Nanobody design against a Bacillota PTS sugar transporter subunit IIB

The chosen site on subunit IIB of a Bacillota PTS sugar transporter posed a problem of mixed chemistry. Methionine and tyrosine side chains lay among glutamates and a lysine on a largely helical surface, so a binder had to cover nonpolar groups while accommodating the charges beside them. Every structure and binding outcome described here was computed, not measured.

Target sequence: MKILLVCAGGMSTSILMNKMKKYWASIEVPLDVEAVGLAEYNEHYQDFDVILIGPQVSYRQSMIEKETGKPCAAINSTDYALGNCDRIYEQVKTLYEEMENA

Starting nanobody: EVQLVESGGGLVQPGGSLTLSCAASGFYLVLLVSAWYRQAPGKKRELVAFISDKGSITYMDSVKGRFTISRDNAKNSVYLQMNSLRAEDTAVYYCAAIRTRSGKISWGQGTLVTVSS

The two are predicted to dock like this:
Amino acid sequence: MKILLVCAGGMSTSILMNKMKKYWASIEVPLDVEAVGLAEYNEHYQDFDVILIGPQVSYRQSMIEKETGKPCAAINSTDYALGNCDRIYEQVKTLYEEMENA
Amino acid sequence: EVQLVESGGGLVQPGGSLTLSCAASGFYLVLLVSAWYRQAPGKKRELVAFISDKGSITYMDSVKGRFTISRDNAKNSVYLQMNSLRAEDTAVYYCAAIRTRSGKISWGQGTLVTVSS
């Protein structure tokens, strides 16, 4: 799976990224995940299938969808902070279903 | 779209074993419900086994303890190990991938299993 995380950055992003890598490994699904800011996502999105958006930048979701043409979902602040990867995985699953139906 | 290709069918004697394989392309089976169906001549297609996107497994009663479904996420494949085969297991076996939200089913072309002396 190829996921771009658009976020504000910081320690919570690093923690979440590590938890995501562990969770996808536990289900034996290859993961390519990268975190970028609002200034960089336009340069990186083409290598990824779907976009996850951090809660601090969720107000940009419509613009990111329009600019990239990629399925996007905002992670709520609780799931982001706690790294609830089972819930985030369900969001990713929905985005992949949208991409295939598009 | 997900595309499914079955293999491993053939002729086997009663009490024998076969492994059916289903290779998927175009989408990830881990996001889908994967199932095996079978259709005997003159009968309706029936569910044999499924494995959910979360790994929950169900078998029809007549195959419990003899058949094992599994999924290999890295190979994007689902398998049916068939042991202690009986003449009643003779059918065309179909791989199916079922979308969890819409229920849309993608079918393979089928592989024939014949259990005969």

Residues were numbered sequentially along each chain, not by an antibody scheme. In the starting model, the binder's CDR1 residues F27, Y28 and L31 gathered around target Y96, with Y28 and L31 also reaching target M1. Binder D53 in CDR2 paired with target K93, while R99, T100 and R101 in CDR3 made polar contacts along target T94, E97 and E100. This nanobody served as the first lead.

Design 1. The F27R/V30L mutant was predicted to bind the target less avidly than the starting nanobody. Binder F27 had rested against target Y96 and E100, while binder V30 had only grazed target M1, V29 and Y89. The mutant could not be placed reliably, so its contacts were unknown. Losing the ring or crowding position 30 may have outweighed any attraction between arginine and the nearby glutamates. Neither mutation was kept.

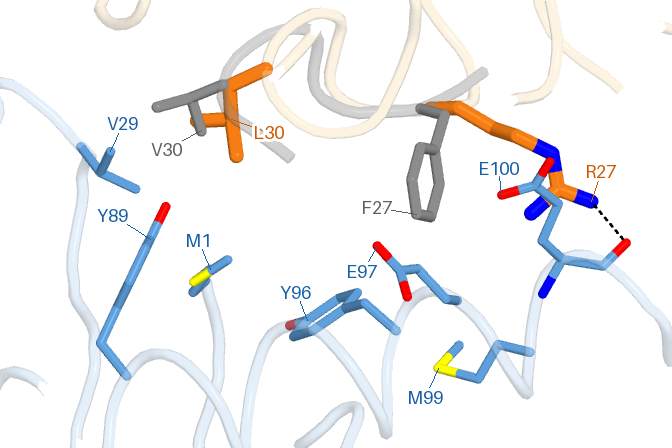
F27R/V30L, with old side chains in gray, new ones in orange and target residues, including M1, V29, Y96 and E100, in blue. Only one of the repeated predictions is pictured each time, with dashes for its possible hydrogen bonds; the text counts only contacts that most of the models share.

Design 2. L31F/V33D in the binder was expected to raise affinity for the target greatly. Binder F31 retained the leucine's contacts with target M1, K93 and Y96 and also reached Y89. Position 33 made no lasting contact as either residue, and binder T100 gained a hydrogen bond to target K93. The larger, flat ring plausibly fitted better between the tyrosines, although the two mutations were not tested separately. This design became the current lead.

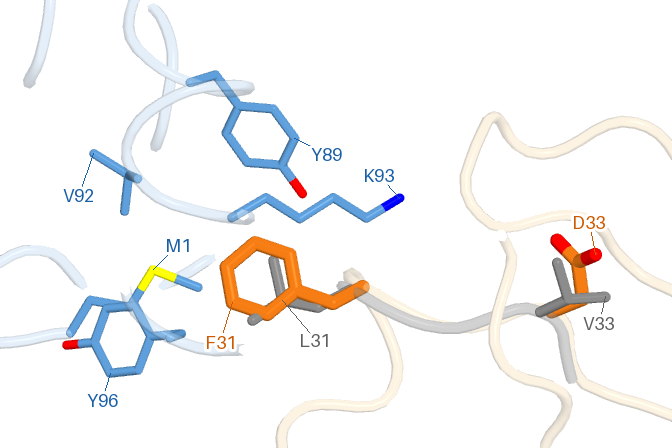
L31F/V33D with target M1, Y89, V92, K93 and Y96.

Design 3. As a variant of the current lead, F27Y/Y28F/F31L was modelled as a much weaker binder. Binder Y27 hydrogen-bonded to the backbone of target E97, but F28 lost target M1 and L31 no longer reached target Y89. Binder D53 also came close to the like charge of target E90. Thinner packing and repulsion probably cost more than the new bond returned, and the design was dropped.

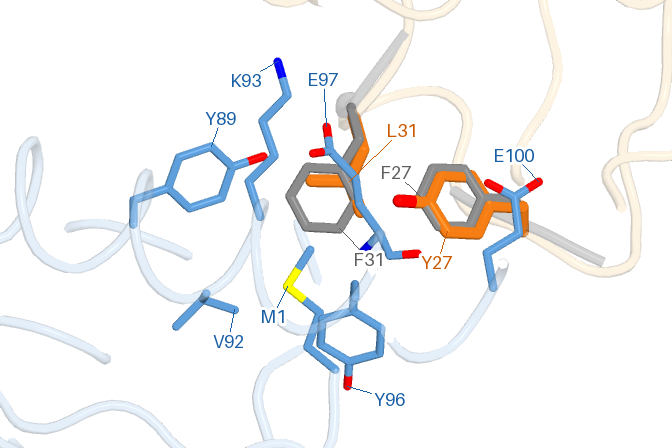
F31L and F27Y near target M1, Y89, Y96 and E97.

Design 4. For the T58N/G103K/I105E variant, the computed strength of binding grew. Binder position 58 in CDR2 and positions 103 and 105 in CDR3 had no persistent contact with the target before or after, so contacts did not explain the gain. An indirect effect on loop shape or surface charge was possible. All three mutations were carried forward in the new lead.

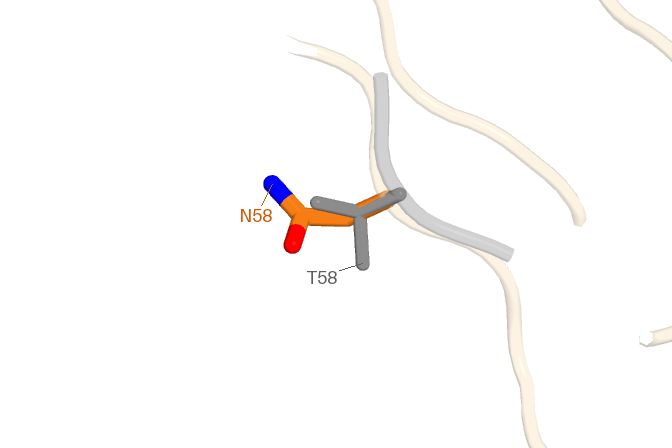
T58N, with no target residue near enough to be drawn.

Design 5. Following F31L/D53E, the nanobody was predicted to bind far more weakly than the current lead. Binder F31 had lain against target M1, Y89, K93 and Y96, and binder D53 had formed a salt bridge with that same lysine. No dependable pose emerged. Removing the ring while lengthening the acid may have disturbed both kinds of contact around the lysine. The lead was unchanged.

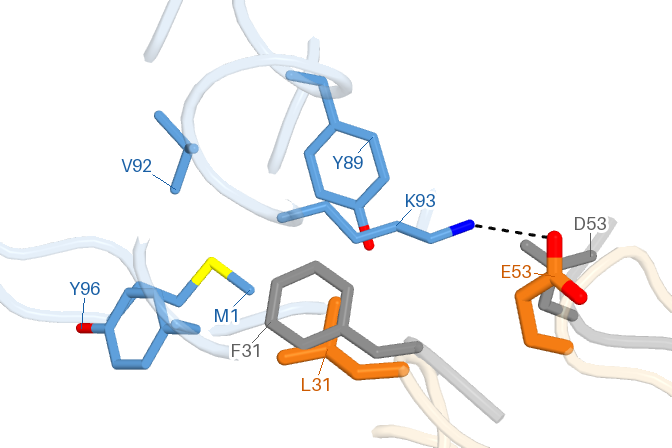
F31L/D53E beside target M1, Y89, K93 and Y96.

Design 6. The I57T/T100I mutant was expected to bind much less avidly than the current lead. Binder position 57 in CDR2 stayed out of steady contact. Binder T100 had hydrogen-bonded to target K93, whereas isoleucine, lacking a hydroxyl, merely brushed target E97. New contacts appeared at binder Y28, R99 and S102, but F27 lost its packing against target Y96 and E97, and binder K54 lost a salt bridge to target E90. This suggested an unfavorable shift across the interface, and the design was set aside.

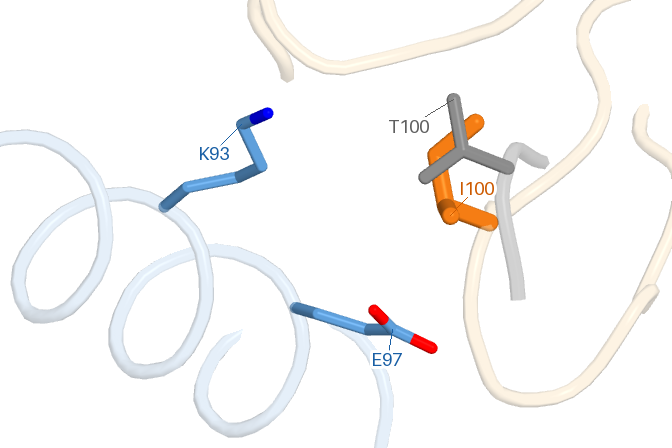
T100I with target K93 and E97.

Design 7. F31Y/R101H in the binder was predicted to lower affinity sharply. Binder R101 had hydrogen-bonded to target T94 and paired with target E97, roles that a shorter, mostly neutral histidine would struggle to fill. Tyrosine added a hydroxyl to the ring that had sat against target M1 and Y89. With no trustworthy model of the complex, either mutation could have been responsible, and neither was retained.

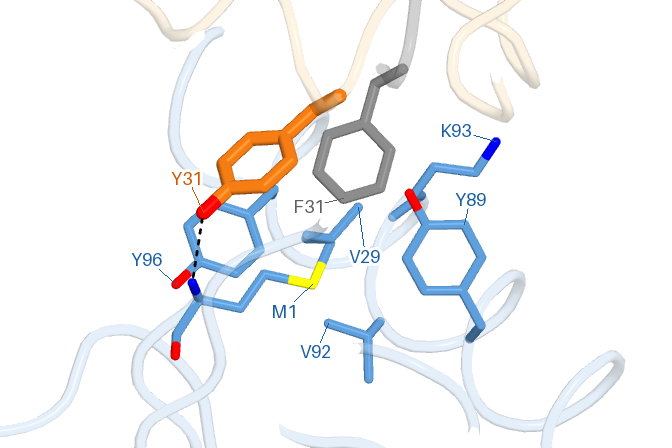
F31Y among target M1, V29, Y89, K93 and Y96.

Design 8. As a variant of the current lead, Y28W/F31V was computed to be a far weaker binder. Binder Y28 and F31 had both contacted target M1 and Y96, but the mutant's placement was uncertain. Enlarging one ring apparently did not make up for replacing the other with a short, branched side chain, and may itself have hurt. The lead stood.

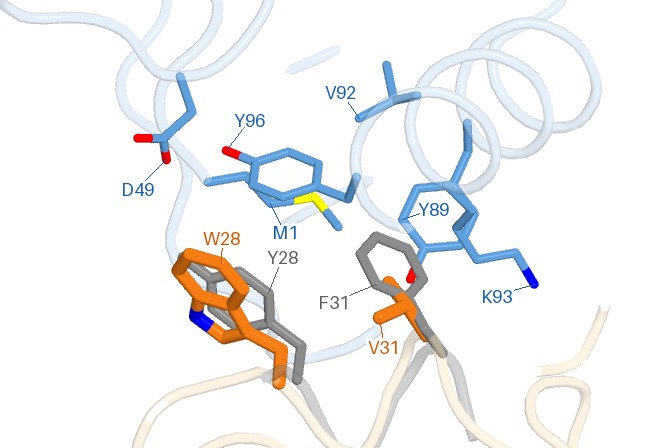
Y28W/F31V near target M1, D49, Y89 and Y96.

Design 9. For the Y28V/F31A/T100N variant, the predicted strength of binding shrank greatly. The mutations removed the binder rings that had covered target M1 and replaced the threonine bonded to target K93. No convincing complex was obtained, although the loss of so much nonpolar surface offered a likely explanation. The variant was discarded.

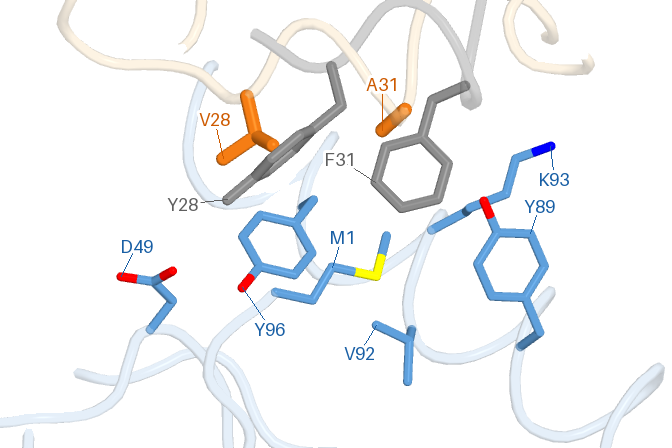
F31A and Y28V with target M1, Y89, K93 and Y96.

Design 10. Following R99S/T100G, the modelled nanobody bound much more weakly than the current lead. Binder R99 had formed a salt bridge with target E100, and binder T100 a hydrogen bond with target K93. Neither replacement held a steady contact, presumably because serine was short and uncharged and glycine had no side chain to offer. The pair was not kept.

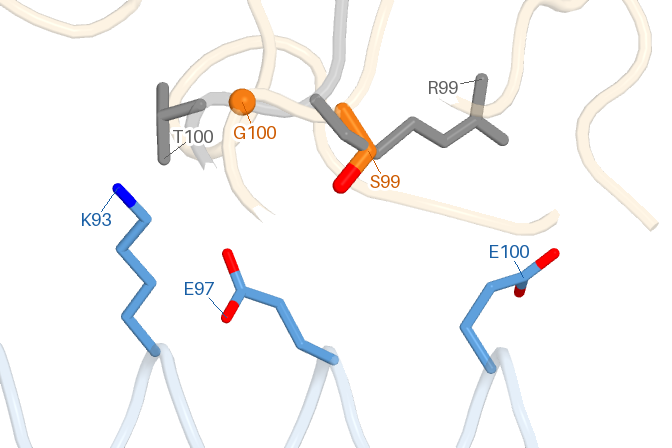
R99S/T100G beside target K93, E97 and E100.

Design 11. The S34M/S102T mutant was predicted to bind far less avidly than the current lead. Binder position 34 in CDR1 remained out of contact, while T102 in CDR3 newly grazed target E97. Binder V30 and R101 gained packing against target I27 and T94, respectively, and framework residue N73 lost its packing against target V29. These small shifts did not account for so large a loss. Both serines were retained.

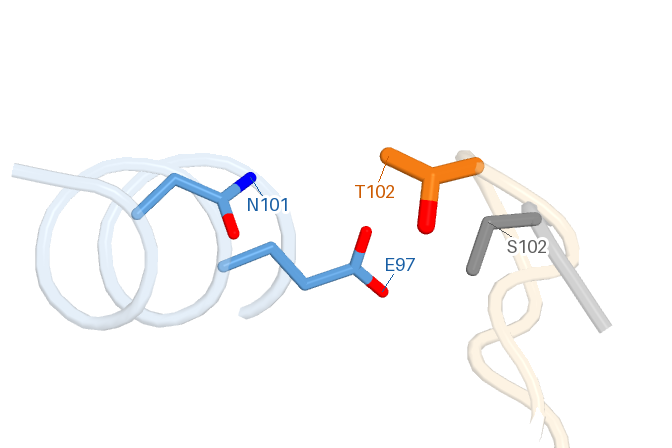
S102T with target E97 and N101.

Design 12. F31I/D53N/K104P in the binder was expected to reduce affinity severely. Its position on the target could not be established. Isoleucine removed the ring beside target Y89 and Y96, and asparagine removed the charge paired with target K93. Binder K104 had made no stable contact, but proline could have constrained CDR3. These possible causes could not be separated, and the lead remained.

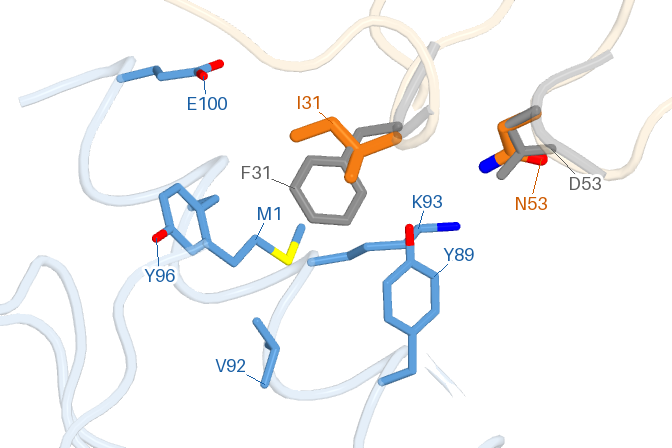
F31I and D53N near target M1, Y89, K93 and Y96.

Design 13. As a variant of the current lead, R99H/T100W was a much weaker binder in the prediction. Binder H99 made a hydrogen bond to target E100 in place of the salt bridge, and binder W100 lay against target K93 instead of hydrogen-bonding to it. Touching the same partners was apparently not enough when the chemistry suited their charges less well. The design was dropped.

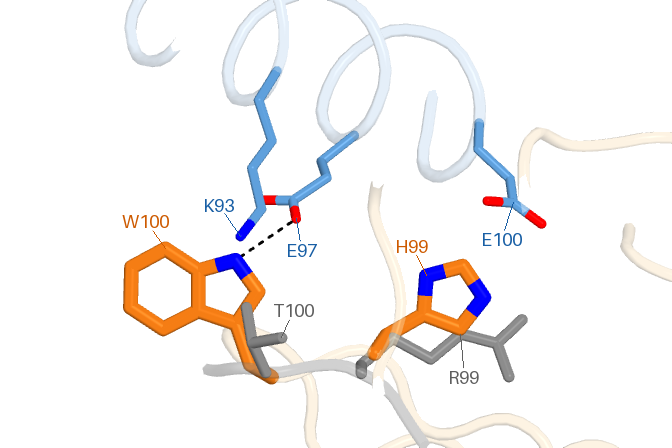
R99H/T100W with target K93, E97 and E100.

Design 14. For the F31P/R99S variant, the computed strength of binding fell steeply. No reliable binding geometry was found. Proline removed the aromatic surface against target M1, Y89, K93 and Y96 and may have bent CDR1, while serine could not reproduce the salt bridge to target E100. Neither mutation went forward.

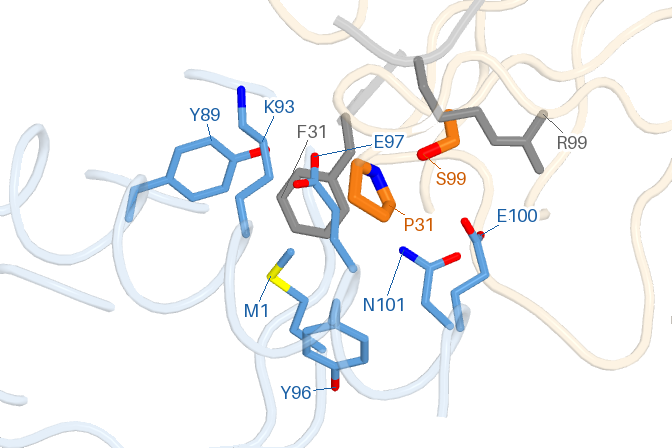
F31P/R99S beside target M1, Y89, Y96 and E100.

Design 15. Following F31K/R99T, the nanobody was expected to bind far more weakly than the current lead. Lysine introduced a positive charge where binder F31 had contacted target M1 and K93, and threonine removed one opposite target E100. Both changes looked electrostatically unfavorable, although the pose was too uncertain to confirm this. The lead was kept.

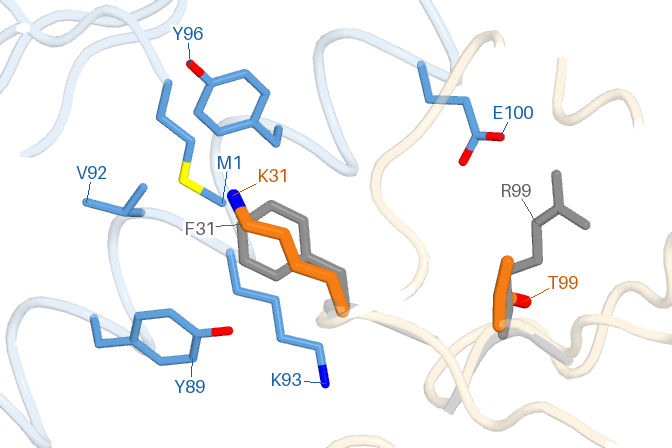
F31K/R99T laid onto the earlier design's pose, with target M1, K93, Y96 and E100.

Design 16. The Y28V/V30F/F31W mutant was predicted to bind much less avidly than the current lead. In that lead, binder V30 rested on target V29, with binder Y28 and F31 against target M1 and Y96. The mutant had no well-defined pose, which suggested that aromatic bulk could not be freely redistributed along CDR1. It was not adopted.

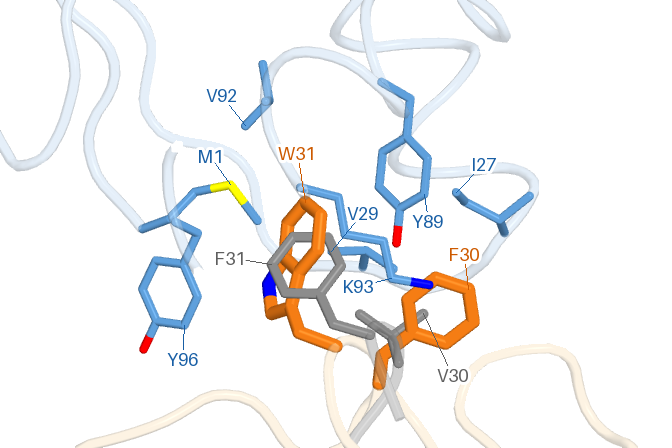
F31W and V30F among target M1, I27, V29, Y89 and Y96.

Design 17. Y28S/F31V in the binder was computed to lower affinity greatly. Both rings that had shared target M1 and Y96 gave way to small side chains, probably leaving that patch poorly covered. No credible complex was available to check this, and the lead was unchanged.

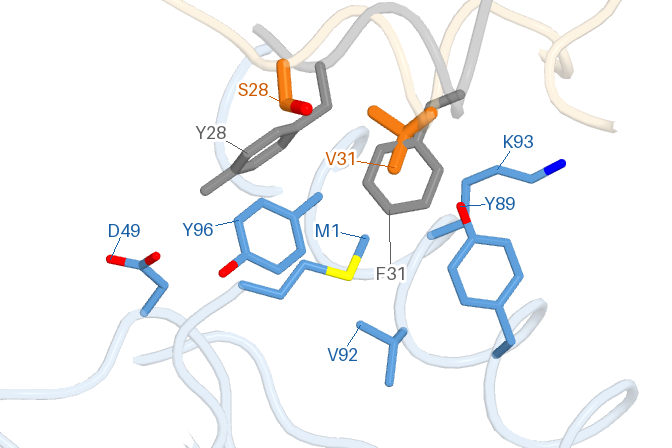
Y28S/F31V with target M1, D49, Y89 and Y96.

Design 18. As a variant of the current lead, V30L/F31E/T100H was modelled as a far weaker binder. The mutations enlarged the side chain against target V29, put a carboxylate in place of the ring against target M1 and Y89, and removed the hydroxyl near target K93. The placement was unresolved, but burying an acid may have cost more than the lysine could repay. The variant was set aside.

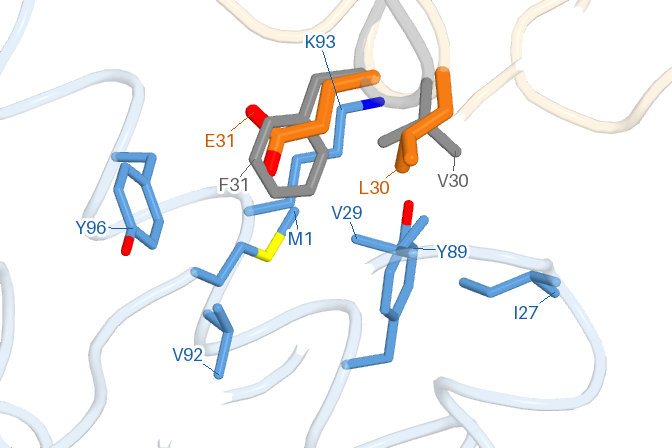
F31E and V30L laid onto the earlier design's pose, with target M1, V29, Y89 and K93.

The best nanobody overall was design 4, which carried L31F/V33D/T58N/G103K/I105E. It was predicted to bind far more strongly than the starting sequence, with moderate confidence in the modelled interface.

Final sequence: EVQLVESGGGLVQPGGSLTLSCAASGFYLVFLDSAWYRQAPGKKRELVAFISDKGSINYMDSVKGRFTISRDNAKNSVYLQMNSLRAEDTAVYYCAAIRTRSKKESWGQGTLVTVSS

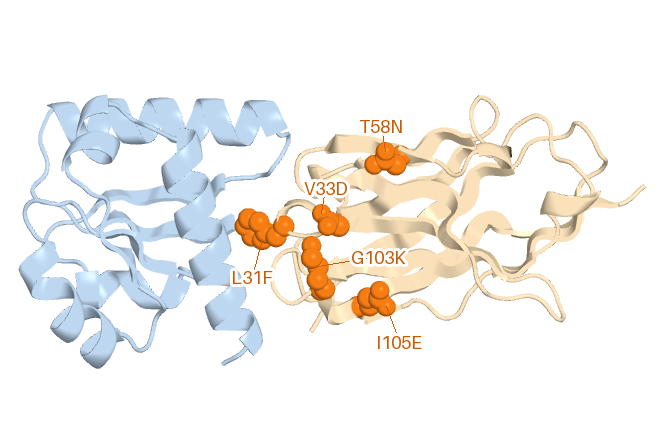
The whole final complex, with the target in pale blue, the binder in pale orange and side chains that differ from the start as orange spheres.

The predictions favored an aromatic CDR1 surrounded by complementary polar groups. Binder F27, Y28 and F31 covered target Y96, with F31 also spanning target M1, Y89 and K93, and the small binder V30 met target V29. Every design that replaced F31 fared far worse, although each carried other mutations too. Around this patch, the favored arrangement had an acid at binder 53 for target K93, a lysine at 54 for target E90, arginines at 99 and 101 for target E100 and E97, and a threonine at 100 for target K93. Binder framework residues N73 and A74 bonded to the backbone of target I27 and E28, but, like K54, were never varied. The predictions argued against combinations that shrank, enlarged or charged the CDR1 rings, or that gave up the salt bridges and the threonine hydroxyl. They also favored keeping binder S34 and S102 together with N58, K103 and E105, for reasons that direct contacts did not reveal.